The target was a DUF1376 domain-containing protein from Alphaproteobacteria.

Target sequence: MSSKVPCLHFFPSDHIADTLHLSMEAQGCYILILFHTWNNNCRPYKDDDKIVPKLLRITPKKWRKIKEEITPLFDLSEGTFKQKRLEKAWREALQRSEKAREAAKIRHEKRRMYAGRRLADALPKHY

Starting minibinder sequence: MSVIELRKGDFSMTLRLVSRSRSGDYEYYDMIFRHEGREYRVRLVFRVDEESPRELYINGERKVELTVLEAFIFLAATILASEVRRRS

Backbone model:
């Protein structure tokens, strides 16, 4: 069974300055990479021109063009699309999940739902 | 009424807030996105105590997997809705 993925707190102001110069398609691809990474327990995807376009559901030719625009937004030093801001959000989300679990124990109420699990796959909605 | 408009080369889009409503613990932001002569009805759903959206609807369909265009629509819609929420 897959483990729970905590909610991604998406703060538009954190991304506005980084993405305003990008084409529409590049902005969409950037966001999808973040969502897929989050739903993969924040494990970054390899810089692989066969895998990533499948992940994004675009052609490899389109991916190569878009990759040029978004590469500066990631740390590719280890061959993966790594991003410090996303990793920080992940650590904070894990902390919130731990706090919520402790609070629920204190209240003696354990009603917890995977609300919108399928709804959240594209929006990392394990909030 | 708030609007986001972007024009860059041959690309243009607009996103316009049509209505904002609340039912219980949820807020609903209905928007119209226009791009390349096409119009998309967009709804974002937030819990009142959360900054991140819970659900996205495009043309009445709840979205769980997004195309590249739909991911862009989600980003733009979240920016607009968040600005409206911050001002209230």
């Amino acid at each position: 069974m897959s483990s729970k993925v905590p909610c991604l707190h998406f703060f538009p102001s954190d991304h506005i300055a980084d993405t305003l110069h990008l084409s529409m398609e590049a902005q969409g691809c950037y966001i999808l990479i973040l969502f897929h990474t989050w739903n993969n327990n924040c494990r970054p995807y390899k810089d692989d021109d066969k895998i990533v376009p499948k992940l994004l559901r675009i052609t490899p030719k389109k991916w190569r063009k878009i990759k040029e625009e978004i590469t500066p937004l990631f740390d590719l030093s280890e061959g993966t699309f790594k991003q410090k801001r996303l990793e920080k959000a992940w650590r904070e989300a894990l902390q919130r999940s731990e706090k919520a679990r402790e609070a629920a124990k204190i209240r003696h109420e354990k009603r917890r739902m995977y609300a919108g699990r399928r709804l959240a796959d594209a929006l990392p909605k394990h909030y | 009424m708030s609007v986001i408009e972007l024009r860059k080369g041959d690309f243009s889009m607009t996103l316009r807030l049509v209505s904002r409503s609340r039912s219980g613990d949820y807020e609903y932001y209905d928007m119209i996105f226009r791009h390349e002569g096409r119009e998309y009805r967009v709804r974002l759903v937030f819990r009142v105590d959360e900054e991140s959206p819970r659900e996205l609807y495009i043309n009445g369909e709840r979205k769980v997997e997004l195309t590249v265009l739909e991911a862009f629509i989600f980003l733009a819609a979240t920016i607009l809705a968040s600005e409206v929420r911050r001002r209230s």

All structures and substitution effects described here came from computational prediction, not from measurement.

## Step 1: L75Y

With L75Y, the binder was predicted to bind much more tightly, and this variant became the incumbent, the design to beat. Leu75, in the binder's helix, had rested against the target's Phe10, Gln27 and Ile31. Tyr75 kept those neighbours, reached Pro12 and Thr19, and hydrogen-bonded to Thr19. The site apparently suited a longer side chain with a ring for its nonpolar walls and a hydroxyl for its polar end.

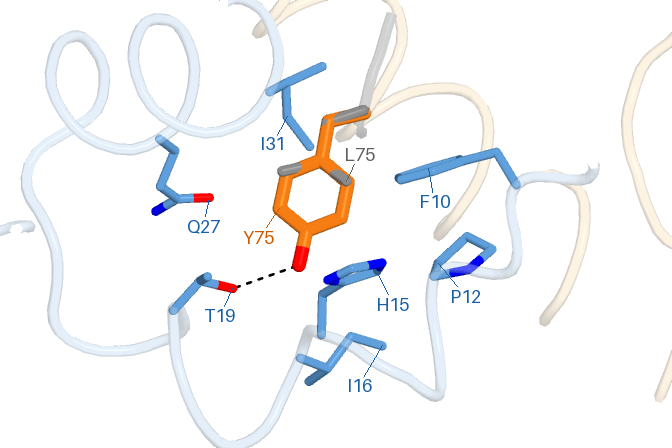
L75Y beside the target's Phe10, Thr19, Gln27 and Ile31, with the old side chain gray, the new one orange and target residues blue. These views use one predicted model apiece and draw its polar contacts as dashes; the discussion ignores those that don't recur across predictions.

## Step 2: F72Y+I79F

F72Y+I79F was predicted to tighten binding, and both substitutions were carried forward. In the helix, Tyr72 lay against the target's Met24 and Gln27 as Phe72 had, while Phe79 inherited the contacts of Ile79 with Pro12 and Ile16. The binder's Tyr75 also gained contact with target His15 and Ile16. The larger side chains may have made a snugger fit, but their contributions could not be separated.

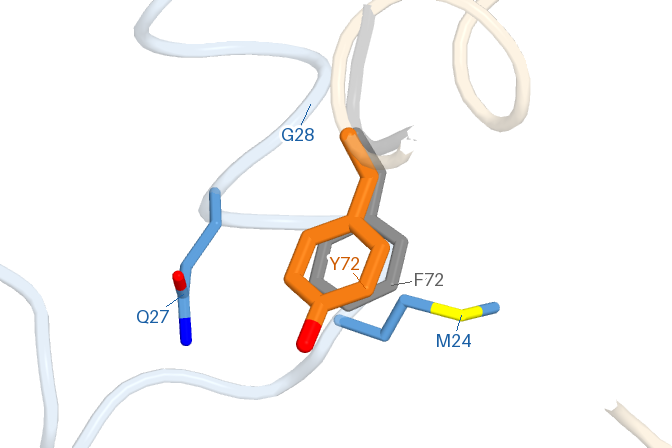
F72Y with the target's Met24, Gln27 and Gly28.

## Step 3: Y72D

Y72D was predicted to bind far more weakly than the incumbent. Tyr72 had covered the target's Met24 and Gln27; with Asp72, the binder could not be placed reliably. A short, charged side chain was probably a poor replacement for a ring, since it covers little surface and is costly to remove from water.

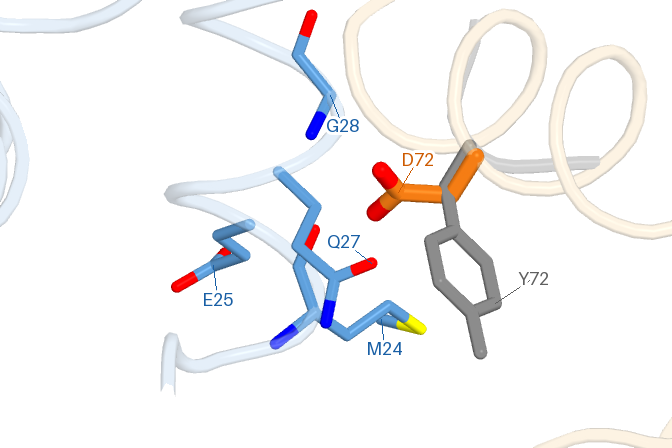
Y72D near the target's Met24, Glu25 and Gln27, with the variant superimposed on the earlier design's pose.

## Step 4: F11Y+S52D

For F11Y+S52D, predicted binding was much weaker. Tyr11, on the binder's second strand, still met the target's Met24. In a binder loop, however, Asp52 lay against target His9 and lacked the hydrogen bond that Ser52 had made to the Phe10 backbone. The binder moved, and its Phe74 and Tyr75 lost touch with Phe10, although Phe74 picked up target Leu8 and Leu66 picked up Phe35. The lost bond was a plausible cause, but F11Y may have contributed.

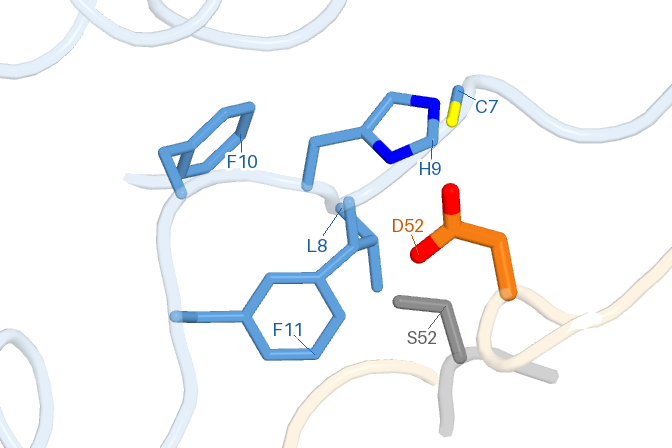
S52D beside the target's Leu8, His9 and Phe10.

## Step 5: K8R

K8R left predicted binding essentially unchanged and was not adopted at this step. On the binder's first strand, Lys8 had hydrogen-bonded to the backbone of target Leu20. Arg8 did the same and also leaned against His21, with some repositioning of the binder. Either long, positive side chain seemed able to serve this target loop.

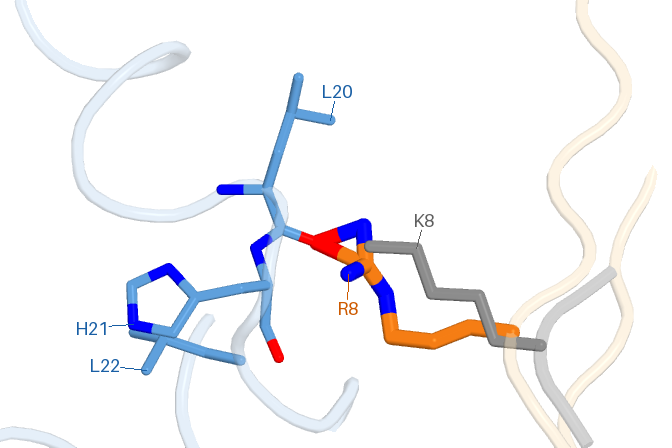
K8R with the target's Leu20, His21 and Leu22, the old binder overlaid on the new pose.

## Step 6: F11I+E51R

The F11I+E51R variant was predicted to bind much more weakly. The binder's Phe11 had touched target Met24, and its loop residue Glu51 had rested on the target's own Phe11. No dependable arrangement emerged for the new pair of chains. Removing the ring, reversing the charge, or both could have been responsible.

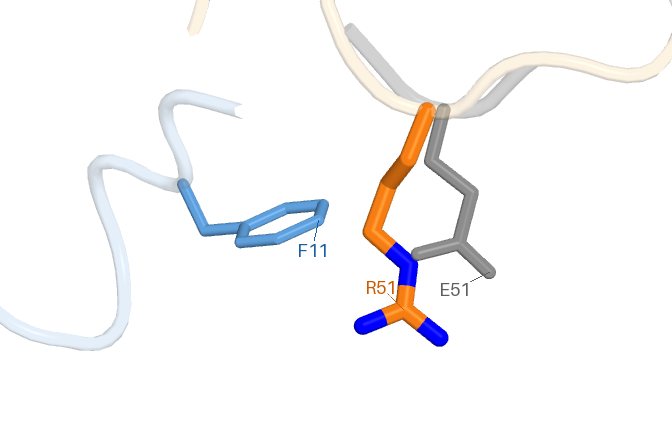
E51R near the target's Phe11, with the variant placed on the earlier design's pose.

## Step 7: R16E+R54S

R16E+R54S weakened predicted binding. Neither strand position touched the target consistently, before or after. The binder settled differently, and its Lys8 gained a hydrogen bond to the backbone of target Leu22. These contacts did not explain the loss.

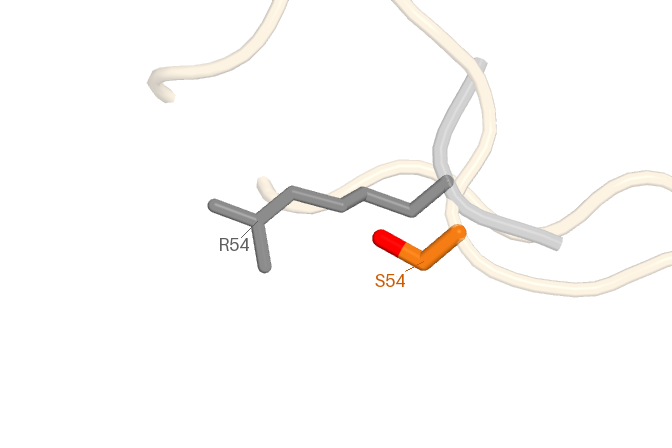
R54S, with no target residue near enough to be drawn.

## Step 8: S52N

Much weaker binding was predicted for S52N. Asn52 hydrogen-bonded to the backbone of target Leu8 instead of Phe10, and pressed against Leu8 and His9. As the binder shifted, its Phe74 came away from target Phe10 and its Phe79 from Pro12. The longer side chain seemed to find a new partner at the expense of the helix's fit.

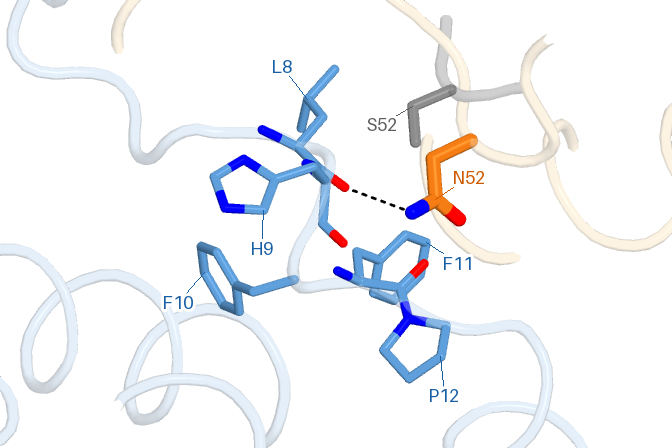
S52N with the target's Leu8, His9, Phe10 and Pro12.

## Step 9: S52G

S52G was predicted to bind more weakly. Gly52 gave up the hydrogen bond to the target's Phe10 backbone and made no lasting contact in its place. The penalty was smaller than with asparagine, suggesting that omitting the side chain cost a useful bond, while enlarging it also disturbed the surrounding interface.

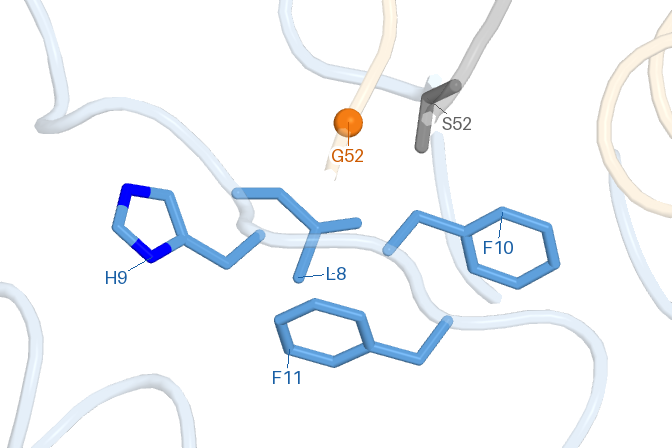
S52G beside the target's His9, Phe10 and Phe11.

## Step 10: S52F+Y72Q

With S52F+Y72Q, predicted binding fell sharply. The binder had no trustworthy placement, so new contacts could not be assigned. Phe52 lacked the hydroxyl with which serine had engaged the target's Phe10 backbone, and Gln72 lacked the ring that had covered Met24 and Gln27. Earlier steps had shown both positions to be sensitive, so either substitution might have sufficed.

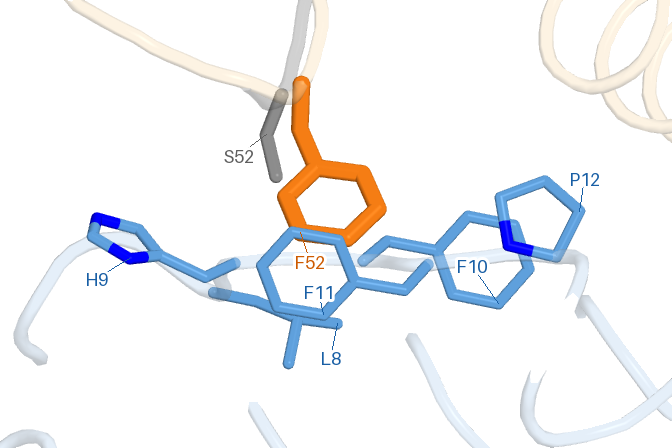
S52F near the target's His9, Phe10 and Phe11, with the variant superimposed on the earlier design's pose.

## Step 11: A76V

A76V was predicted to bind more tightly and became the incumbent. Neither Ala76 nor Val76 made persistent contact with the target, so the contacts offered no explanation. Valine may have helped seat the helix against the rest of the binder, but that was conjecture.

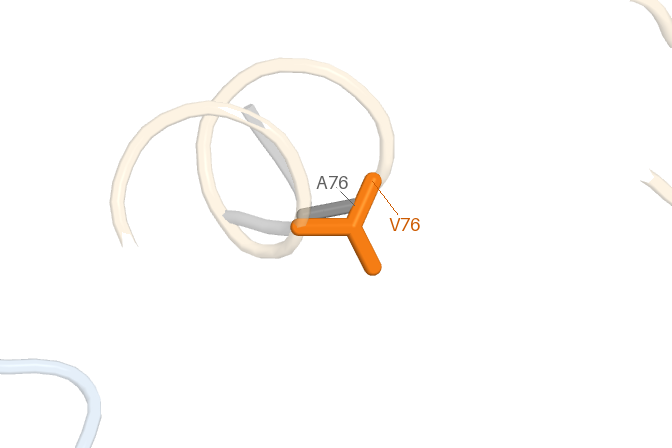
A76V, with no target residue close enough to appear.

## Step 12: V68A+F79L

V68A+F79L brought a large drop in predicted binding. Val68 had spanned the target's Glu25, Gly28, Cys29 and Leu32, whereas Ala68 reached only Gly28. Farther along the helix, Leu79 kept target Pro12 but lost Ile16. The binder's Tyr75 also lost its contact with Gln27 and its hydrogen bond to the His15 backbone. Shrinking side chains on either side of Tyr75 probably loosened the whole helix face.

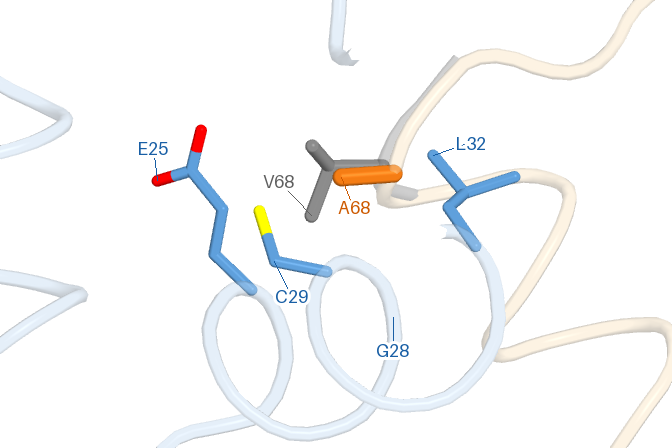
V68A with the target's Glu25, Gly28, Cys29 and Leu32, the old binder overlaid on the new pose.

## Step 13: K8R+L56F+E65D

Tighter binding was predicted for K8R+L56F+E65D, and all three substitutions entered the incumbent. Lys8 had by then been hydrogen-bonding to the backbone of target His21; Arg8 engaged the backbones of His21 and Leu22 and lay against His21. In a binder loop, Glu65 had only grazed target Arg57, but the shorter Asp65 formed a salt bridge with it and a hydrogen bond through its own backbone. Strand position 56 made no consistent target contact with either side chain. Because K8R alone had been neutral earlier, Asp65 was an attractive explanation, though an unproven one.

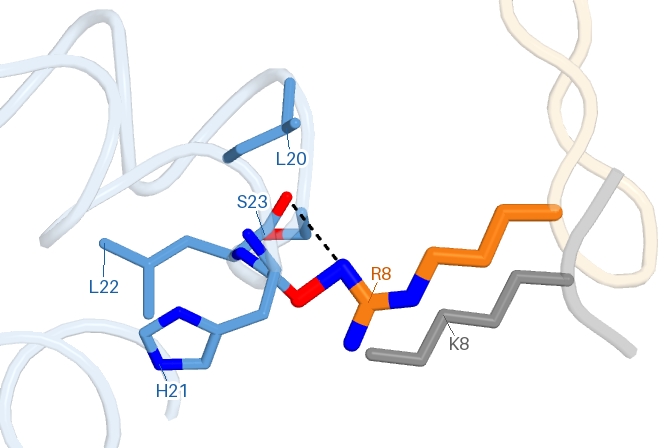
K8R beside the target's Leu20, His21, Leu22 and Ser23.

## Step 14: L6A+E55I+D65E

The combination L6A+E55I+D65E was predicted to bind more weakly. Returning to Glu65 removed the salt bridge and backbone hydrogen bond with target Arg57, leaving a glancing contact. On the binder's strands, Ala6 lost the faint contact of Leu6 with target Leu20, and position 55 stayed clear of the target. The result fitted the idea that side-chain length mattered at position 65 even with charge preserved, although D65E was not isolated.

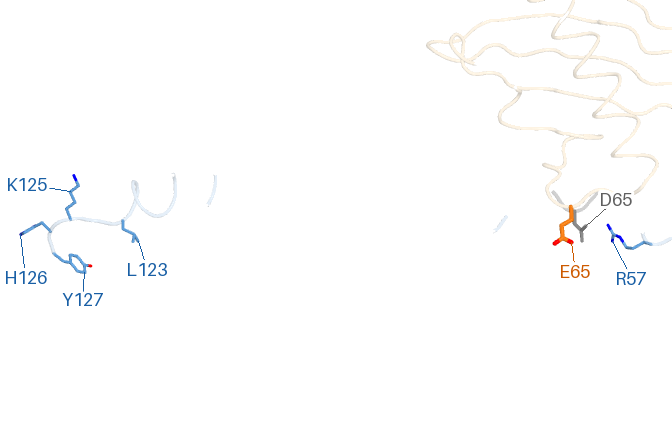
D65E with the target's Arg57, Lys125 and Tyr127.

## Step 15: R8M+D65N+Y75L

R8M+D65N+Y75L was predicted to weaken binding greatly. Met8 touched target Leu22 but could not replace the hydrogen bonds of arginine. Neutral Asn65 kept the backbone hydrogen bond to target Arg57 without the salt bridge. Leu75 lost the tyrosine's hydrogen bonds to Thr19 and the His15 and Ile16 backbones. New contacts from the binder's Ser52, Leu66 and Thr78 apparently could not offset this loss of polar interactions.

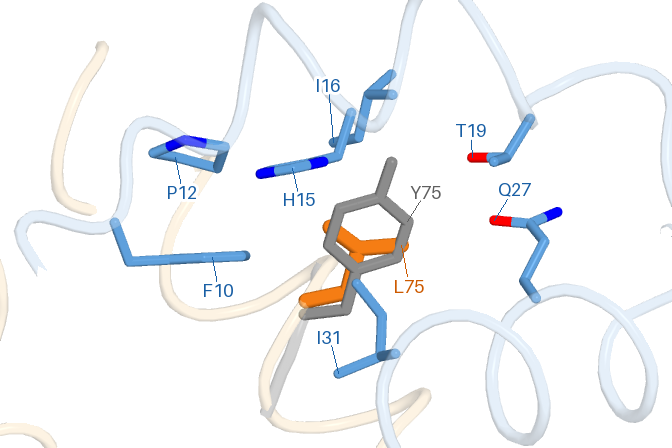
Y75L among the target's Phe10, His15, Ile16 and Thr19.

## Step 16: Y75L

On its own, Y75L was predicted to bind more weakly than the incumbent. Leu75 still met the target's Phe10, Pro12, Ile16 and Ile31, but lost His15, Gln27 and the tyrosine's hydrogen bonds, while the binder's Thr78 gained contact with Phe10. This supported the value of tyrosine's reach and hydroxyl. The milder loss than in step 15 suggested that R8M, D65N or both had carried an additional cost.

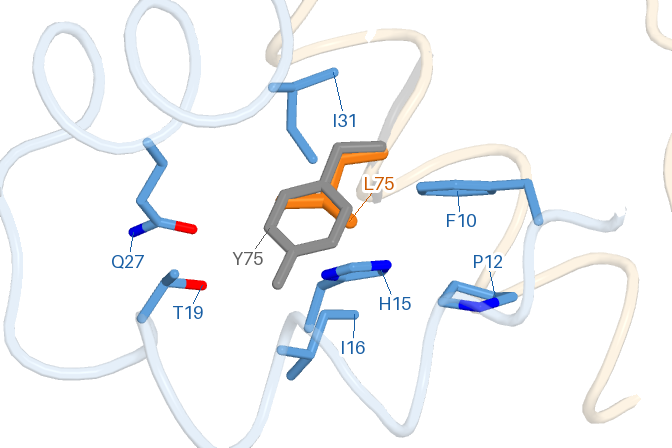
Y75L with the target's Pro12, Thr19, Gln27 and Ile31.

## Step 17: R8Q+F56Y+L66M

Predicted binding declined with R8Q+F56Y+L66M. Gln8 retained the hydrogen bond to the target's His21 backbone but not the one to Leu22, and no longer rested on His21. Tyr56, like Phe56, had no regular target partner. In the loop before the helix, Met66 kept its backbone hydrogen bond to target Arg57 and added contact with Phe35, but neighbouring Asp65 lost its own backbone bond to Arg57. The lost hydrogen bonds may have outweighed the added nonpolar contact.

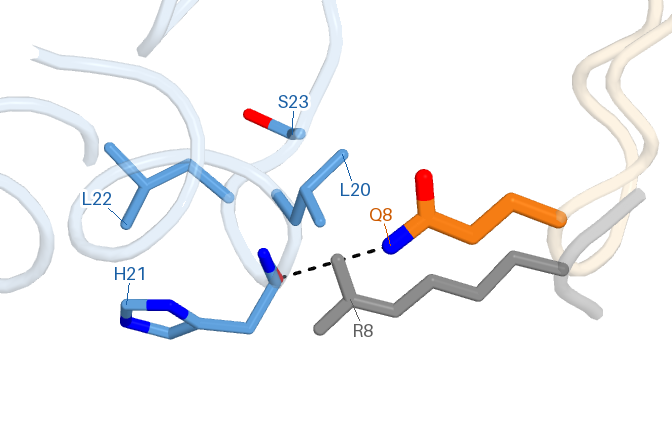
R8Q beside the target's Leu20, His21 and Leu22.

## Step 18: L66I+L69M+F74L

L66I+L69M+F74L was predicted to bind more weakly. Ile66 preserved the backbone hydrogen bond to target Arg57 and gained Leu32 and Phe35. In the helix, however, Met69 lost the contact of Leu69 with target Met24, and Leu74 kept Phe35 but no longer reached Phe10. The binder shifted, bringing its Val68 against target Leu32. The gains around Leu32 seemingly did not repay the losses at Met24 and Phe10, though no single substitution could be blamed.

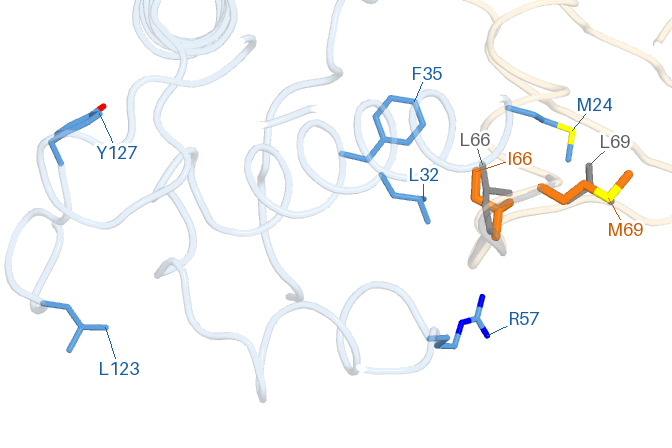
L66I and L69M with the target's Met24, Leu32, Phe35 and Arg57.

## The resulting design

The best design overall came from step 13 and carried K8R+L56F+E65D+F72Y+L75Y+A76V+I79F. It was predicted to bind much more tightly than the starting design, with a confidently modelled interface.

Final sequence: MSVIELRRGDFSMTLRLVSRSRSGDYEYYDMIFRHEGREYRVRLVFRVDEESPREFYINGERKVDLTVLEAYIFYVATFLASEVRRRS

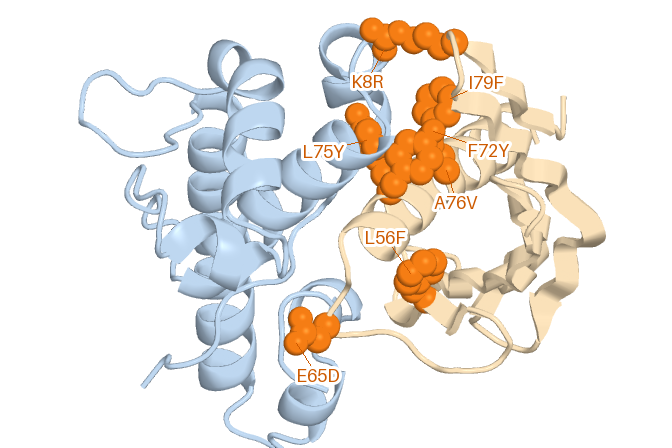
The whole final complex, with the target pale blue, the binder pale orange and side chains that differ from the start shown as orange spheres.

## What this target wanted

The predictions favored a binder helix with a well-filled, largely nonpolar face. The clearest preference was tyrosine at binder position 75, with its ring among the target's Phe10, Pro12 and Ile31 and hydrogen bonds to Thr19 and the His15 and Ile16 backbones. Position 72 suited an aromatic ring over target Met24 and Gln27. On evidence from combined substitutions, the helix also did best with Val68 near target Gly28, Leu69 on Met24, Phe74 between Phe10 and Phe35, and Phe79 against Pro12 and Ile16. Val76 helped without any evident target contact.

Around the helix, the predictions favored precisely sized polar side chains: serine at binder position 52 for the target's Phe10 backbone, arginine or lysine at 8 for the loop around His21, and probably aspartate at 65 for Arg57. The binder's Phe11 and Glu51 also seemed worth keeping, though neither was tested alone.

The predictions argued against aspartate at 72, any tested replacement of Ser52, and trimming the helix's contact residues. Extra contacts were no guarantee of tighter predicted binding when they came at the cost of existing hydrogen bonds or of the fit around the target's Phe10.